Side-chain swaps in a minibinder against a staphylococcal DUF1797 protein

The target is a DUF1797 family protein from Staphylococcus.

Target sequence: MDQVKRIVEDVKVEKKRTDKIFQDVTFEVRAEQVIMFFNYNEIIDNVNGNQIYVKHNHDPEFIDIQELNVLKSELKELEIPYHERRDDFM

Starting binder sequence: SNMTLEEVYSALWNIAPYLQYAQYIGGDTEDGREIVRKTLEKLEEIRREVKGIPMRYPDEVYDLVEEAIDYIKDGDIEDAIETIREAIDAIKQ

The predicted pose of the binder on its target:
Amino acid sequence: MDQVKRIVEDVKVEKKRTDKIFQDVTFEVRAEQVIMFFNYNEIIDNVNGNQIYVKHNHDPEFIDIQELNVLKSELKELEIPYHERRDDFM
Amino acid sequence: SNMTLEEVYSALWNIAPYLQYAQYIGGDTEDGREIVRKTLEKLEEIRREVKGIPMRYPDEVYDLVEEAIDYIKDGDIEDAIETIREAIDAIKQ
């Protein structure tokens, strides 16, 4: 429970960021292990004077499989989209 | 190859957390080895393409990607992650 509560609070903080835009979450499930990726859109400046719009993730959370359904419910209440992938890396 | 700056930036960001995951589950596991192999393949692709992409410091990004590849091949995953983060920072400048 402490992990799920901590993650939910982190999501609330990430929703409020102004330097990049938190979009959604990806859960990658492999056997009994779950990795949670936080996905963002970021605008970066290029030396050529162009701004480019980039999707990326960082700072994943490693979640016990037993907590996954509870976390999904919390994300749903926060209206955060999430996606799940199984046994497929990258 | 036909990588854009956006694709390189996004790929580097995605590689770092997958390497963190490989550390978490162990590099000697089937999944850990698969992650490492896939990250090497992507980094090698980036190395081949990056000097042809308009950006402020293409040579620095190239050198950092090459260094990260060397760290991964040597099993120094933590150093590889840090080096990838440096490459990301170099793209943002």

All structures and binding outcomes here are computed, and none comes from measurement.

Trial 1. Y18E, in binder helix 1, is predicted to bind more weakly than the start. Tyr18 hydrogen-bonds to target Glu28, Arg85 and the Met90 backbone, and lies against Phe37 and Phe89. The glutamate variant cannot be placed reliably, but a negative charge probably suits neither Glu28 nor these aromatic rings.

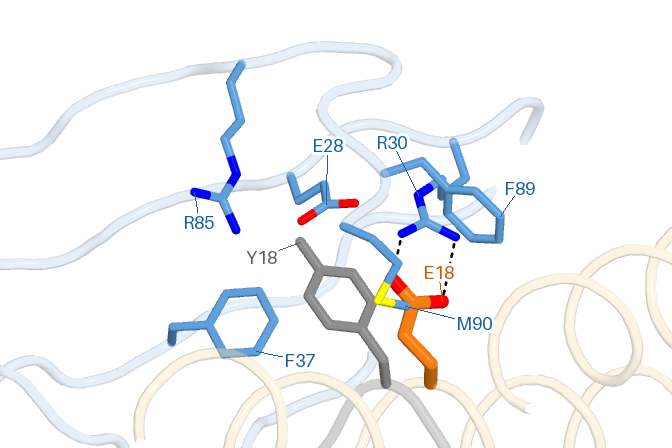
Y18E near target Glu28, Phe37 and Arg85, with the old side chain gray, the new one orange and target residues blue. Dashes in these pictures mark polar contacts in a single prediction; the text follows the consensus of the predictions, so the two can differ.

Trial 2. S10T, also in helix 1, leaves predicted binding about the same and is not kept. Both side chains hydrogen-bond to the backbone of target Lys55, so the extra methyl group appears to add little.

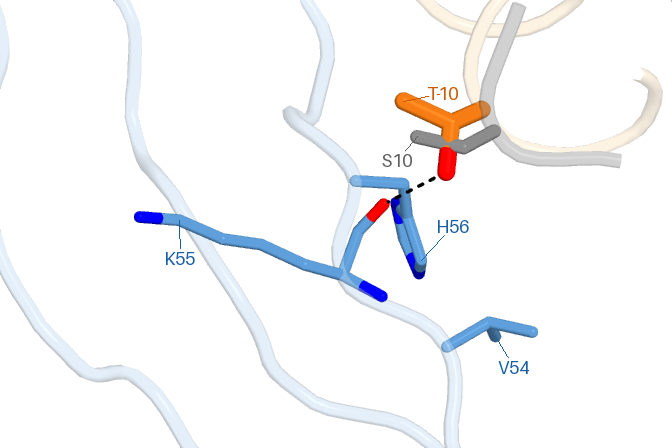
S10T beside target Val54, Lys55 and His56.

Trial 3. With Q20I in helix 1, expected binding is essentially unchanged. Gln20 only grazes target Pro60 and Phe62, whereas isoleucine rests against both. Binder Trp13 loses contact with target His58, which may offset the gain. Glutamine stays.

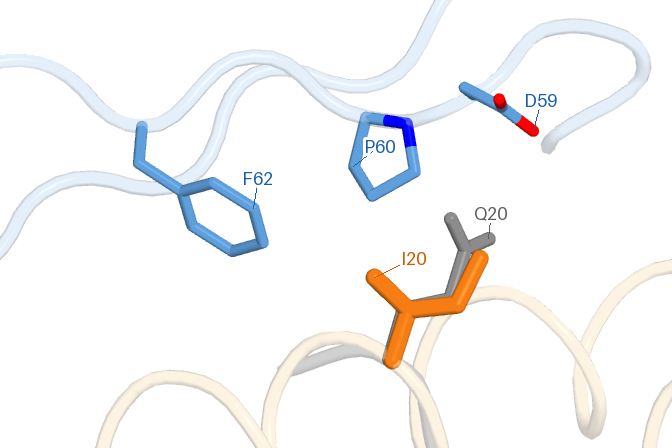
Q20I with target Asp59, Pro60 and Phe62.

Trial 4. Y21N, in helix 1, is expected to be a weaker binder. Asparagine still touches target Ile35 and Phe62 and adds a hydrogen bond to Gln33, but no longer reaches Phe89. Binder Tyr24 also loses target Phe62. A small amide seems a poor replacement for a ring on this hydrophobic patch.

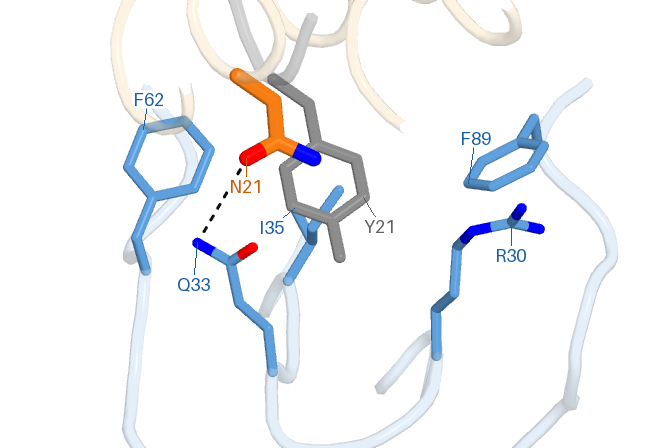
Y21N among target Gln33, Ile35, Phe62 and Phe89.

Trial 5. E34R, in helix 2, is predicted to bind more tightly and becomes the best design so far. Glu34 lies against target Phe89, while arginine has no consistent partner. Binder Ile15 gains contact with target Met90 and binder Tyr18 with target Ile35, but other Phe89 contacts and a hydrogen bond to the Met90 backbone disappear. A positive charge may suit nearby target Asp87 and Asp88, although the contacts do not clearly explain the gain.

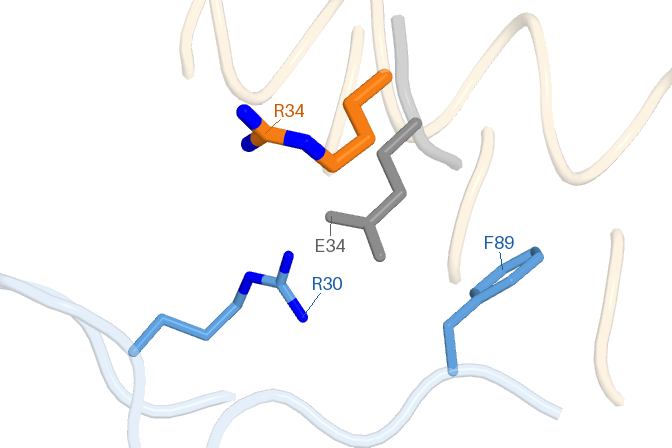
E34R near target Arg30 and Phe89.

Trial 6. Y21R is predicted to bind much more weakly than the best design so far. Arginine forms a salt bridge with target Glu28 but gives up tyrosine's contact with Gln33, and binder Tyr18 loses target Ile35. As with asparagine, the missing ring is a plausible cause, and arginine may also disturb Tyr18 by sharing its partner Glu28.

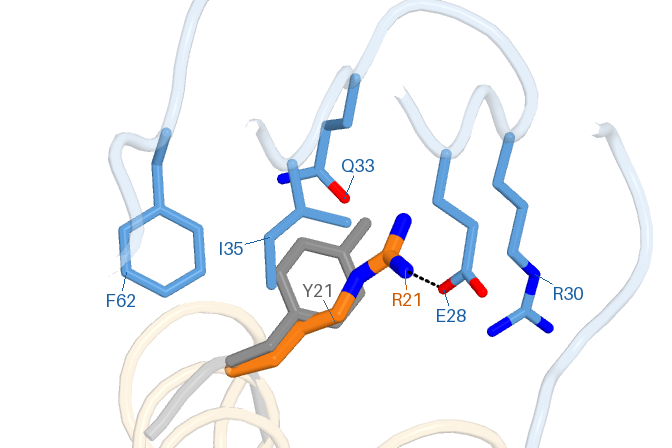
Y21R with target Glu28, Arg30, Ile35 and Phe62.

Trial 7. Y18L is expected to be a far weaker binder. Leucine touches only target Met90, abandoning the hydrogen bonds to Glu28 and Arg85 and the packing against Ile35, Phe37 and Phe89. Hydrophobic character alone appears insufficient here.

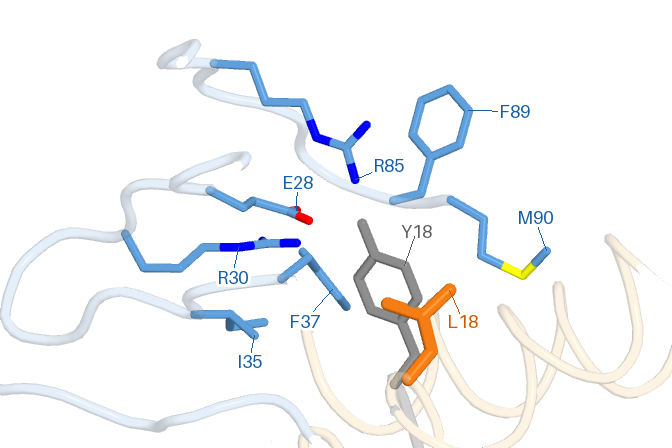
Y18L among target Glu28, Phe37, Arg85 and Met90.

Trial 8. Y9F, in helix 1, makes little difference to predicted binding and is not kept. Phenylalanine loses the hydrogen bond to target Glu42, but stays on Ile44 and Val54 and also meets His56. The ring seems to matter more than the hydroxyl on these strands.

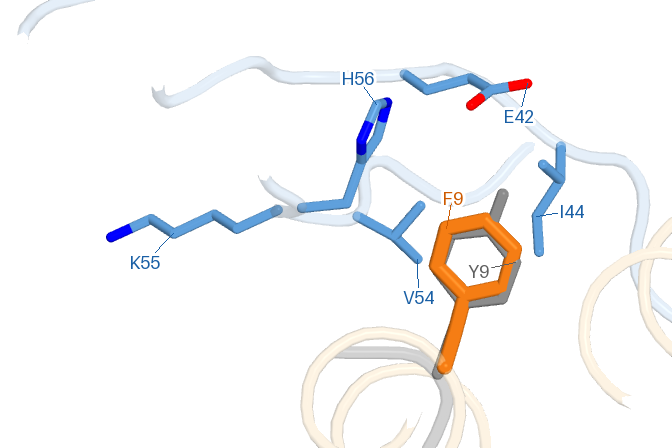
Y9F beside target Glu42, Ile44, Val54 and His56.

Trial 9. The helix 1 swap W13A gives a design predicted to bind more weakly. Tryptophan hydrogen-bonds to target His56 and covers both it and His58, while alanine merely touches His56. A new salt bridge from binder Arg34 to target Asp88 apparently cannot make up for the missing indole.

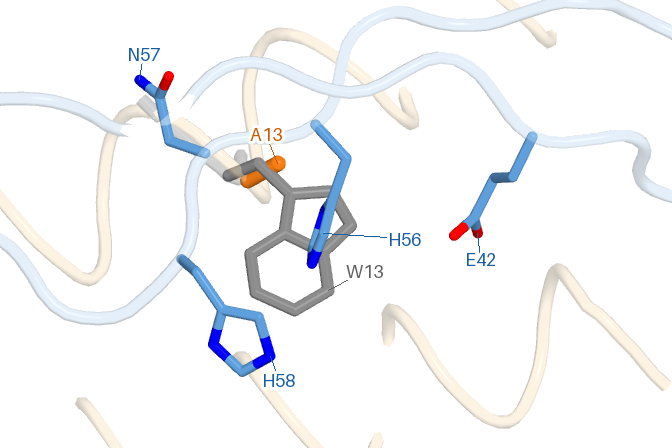
W13A with target His56, Asn57 and His58.

Trial 10. Y18F is predicted to bind far more weakly. The ring keeps its packing against target Glu28, Ile35, Phe37 and Phe89, but the hydrogen bonds to Glu28 and Arg85 are gone. Because only the hydroxyl is removed, this strongly suggests that those charged residues need a polar partner.

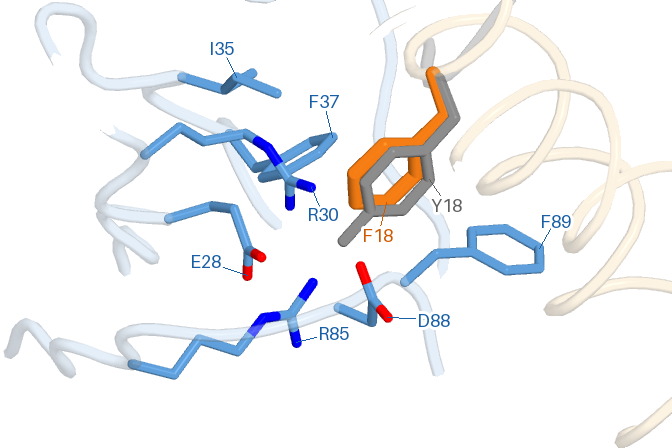
Y18F among target Glu28, Ile35, Phe37, Arg85 and Phe89.

Trial 11. A much weaker binder is expected from P17R, in helix 1. Arginine retains proline's contacts with target Phe37 and Pro60 and hydrogen-bonds to Asn57. However, binder Trp13, Ile15 and Tyr18 lose target His58, Met90 and Ile35, respectively, suggesting that the long side chain crowds the interface.

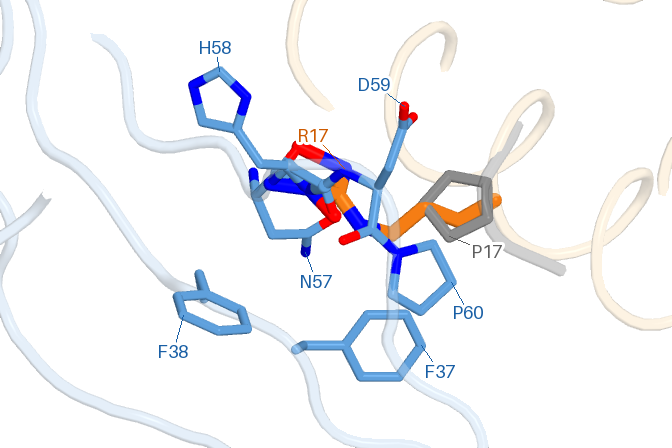
P17R near target Phe37, Asn57 and Pro60.

Trial 12. K92N, in helix 4, is predicted to bind about as tightly as the best design so far. A hydrogen bond replaces the salt bridge with target Glu42, so a neutral polar partner seems adequate. Lysine stays.

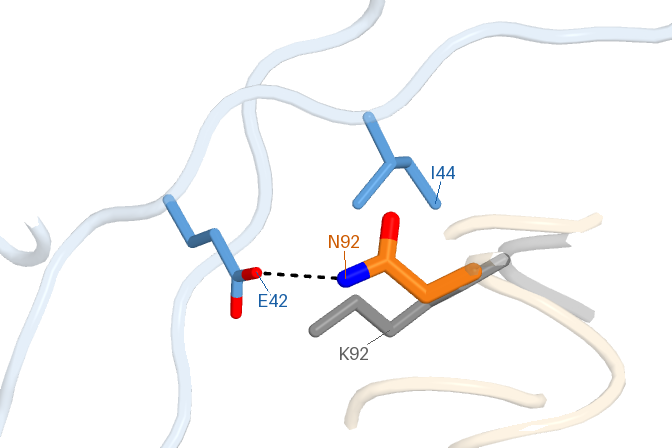
K92N beside target Glu42 and Ile44.

Trial 13. Y18M is expected to be a much weaker binder. Methionine reaches target Ile35 and Phe89, but misses Phe37 and makes no hydrogen bond to Glu28 or Arg85. Like the other swaps here, it points to a need for both ring and hydroxyl.

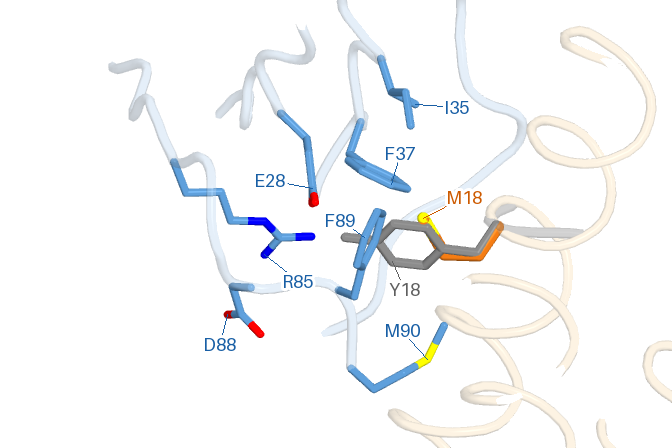
Y18M with target Glu28, Ile35, Arg85 and Phe89.

Trial 14. With Q20F, the design is predicted to bind more weakly. Phenylalanine contacts target Phe62, as glutamine already does, while binder Ile15 loses target Met90 and binder Tyr9 gains target His56. The ring finds no new partner, but the contacts leave the decline unexplained.

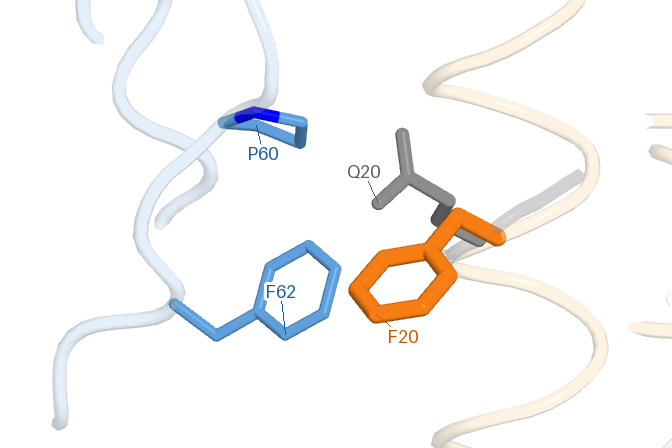
Q20F beside target Pro60 and Phe62.

Trial 15. T39V, in helix 2, is expected to be a stronger binder and joins E34R in the best design so far. Threonine rests on target Phe89, whereas valine only brushes target Met90, and binder Ile35 takes up contact with Phe89. Replacing a hydroxyl with a methyl may help indirectly, by settling the helix against the target's hydrophobic tail.

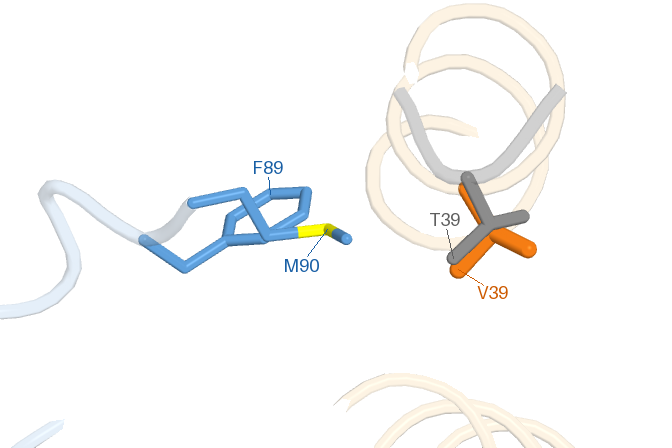
T39V near target Phe89 and Met90.

Trial 16. P17S is predicted to bind far more tightly and is carried forward. Serine keeps the contacts with target Phe37 and Pro60 and hydrogen-bonds to Asn57. Binder Arg85 gains a salt bridge with target Asp59 and binder Tyr9 meets target His56, although binder Leu5 loses target Ile52. Arginine at position 17 also bonds to Asn57, so the advantage probably lies in doing so with little bulk. Removing proline may also relax helix 1.

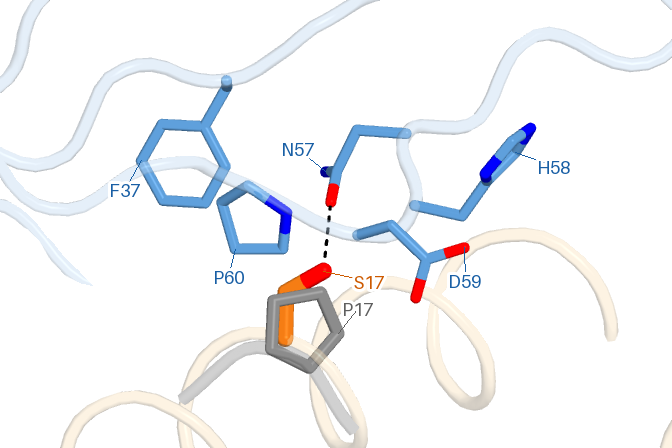
P17S with target Phe37, Asn57, Asp59 and Pro60.

Trial 17. S10E is expected to be a far weaker binder than the best design so far. Glutamate trades serine's hydrogen bond to the target Lys55 backbone for one to His56. Binder Tyr9 and Asn14 also lose their hydrogen bonds to target Glu42 and Asn57, respectively. Since threonine is tolerated, this site seems to call for a short hydrogen-bond donor.

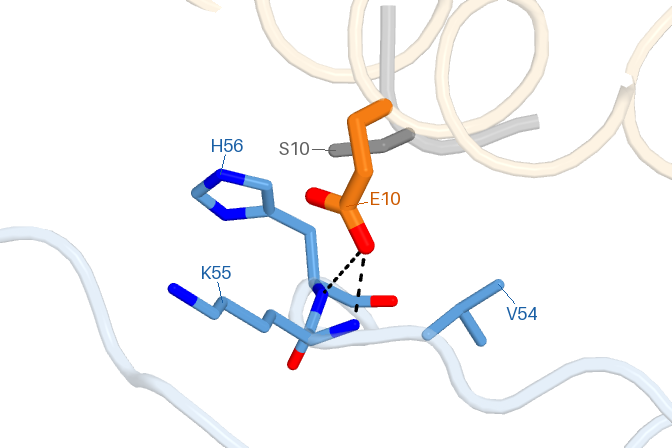
S10E beside target Val54, Lys55 and His56.

The best design overall carries P17S/E34R/T39V and is predicted to bind far more tightly than the start, with a confidently modelled interface.

Final binder sequence: SNMTLEEVYSALWNIASYLQYAQYIGGDTEDGRRIVRKVLEKLEEIRREVKGIPMRYPDEVYDLVEEAIDYIKDGDIEDAIETIREAIDAIKQ

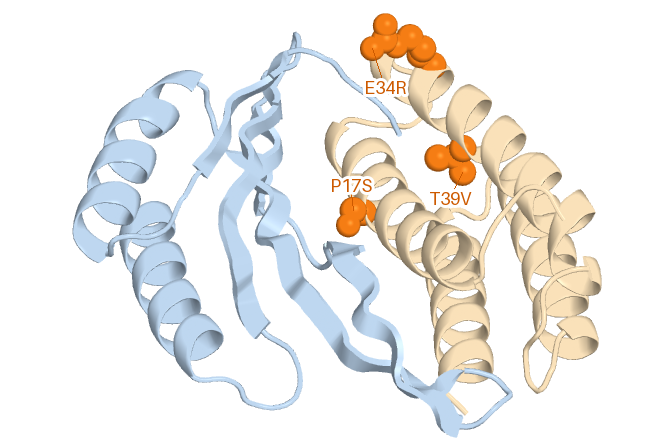
The final complex, with the target pale blue, the binder pale orange and the side chains changed by P17S/E34R/T39V as orange spheres.

The predictions favor a binder whose helix 1 carries most of the interface. Position 18 needs tyrosine, with its hydroxyl bonded to target Glu28 and Arg85 and its ring against the neighboring hydrophobic residues. Large aromatics are also preferred at position 21, over target Ile35 and Phe62, and at 13, over target His56 and His58. Small hydroxyl-bearing side chains suit position 10, at the target Lys55 backbone, and 17, beside target Asn57. Position 9 accepts tyrosine or phenylalanine, 20 glutamine or isoleucine, and 92 lysine or asparagine.

On helix 2, the models prefer valine at 39 and arginine at 34, which forms a salt bridge with target Asp87 in the final complex despite lying near target Arg30. They disfavor long charged side chains at binder positions 10, 17 and 21, phenylalanine at 20, and every tested replacement of Tyr18. A new hydrogen bond or salt bridge appears insufficient when it comes at the expense of the surrounding fit.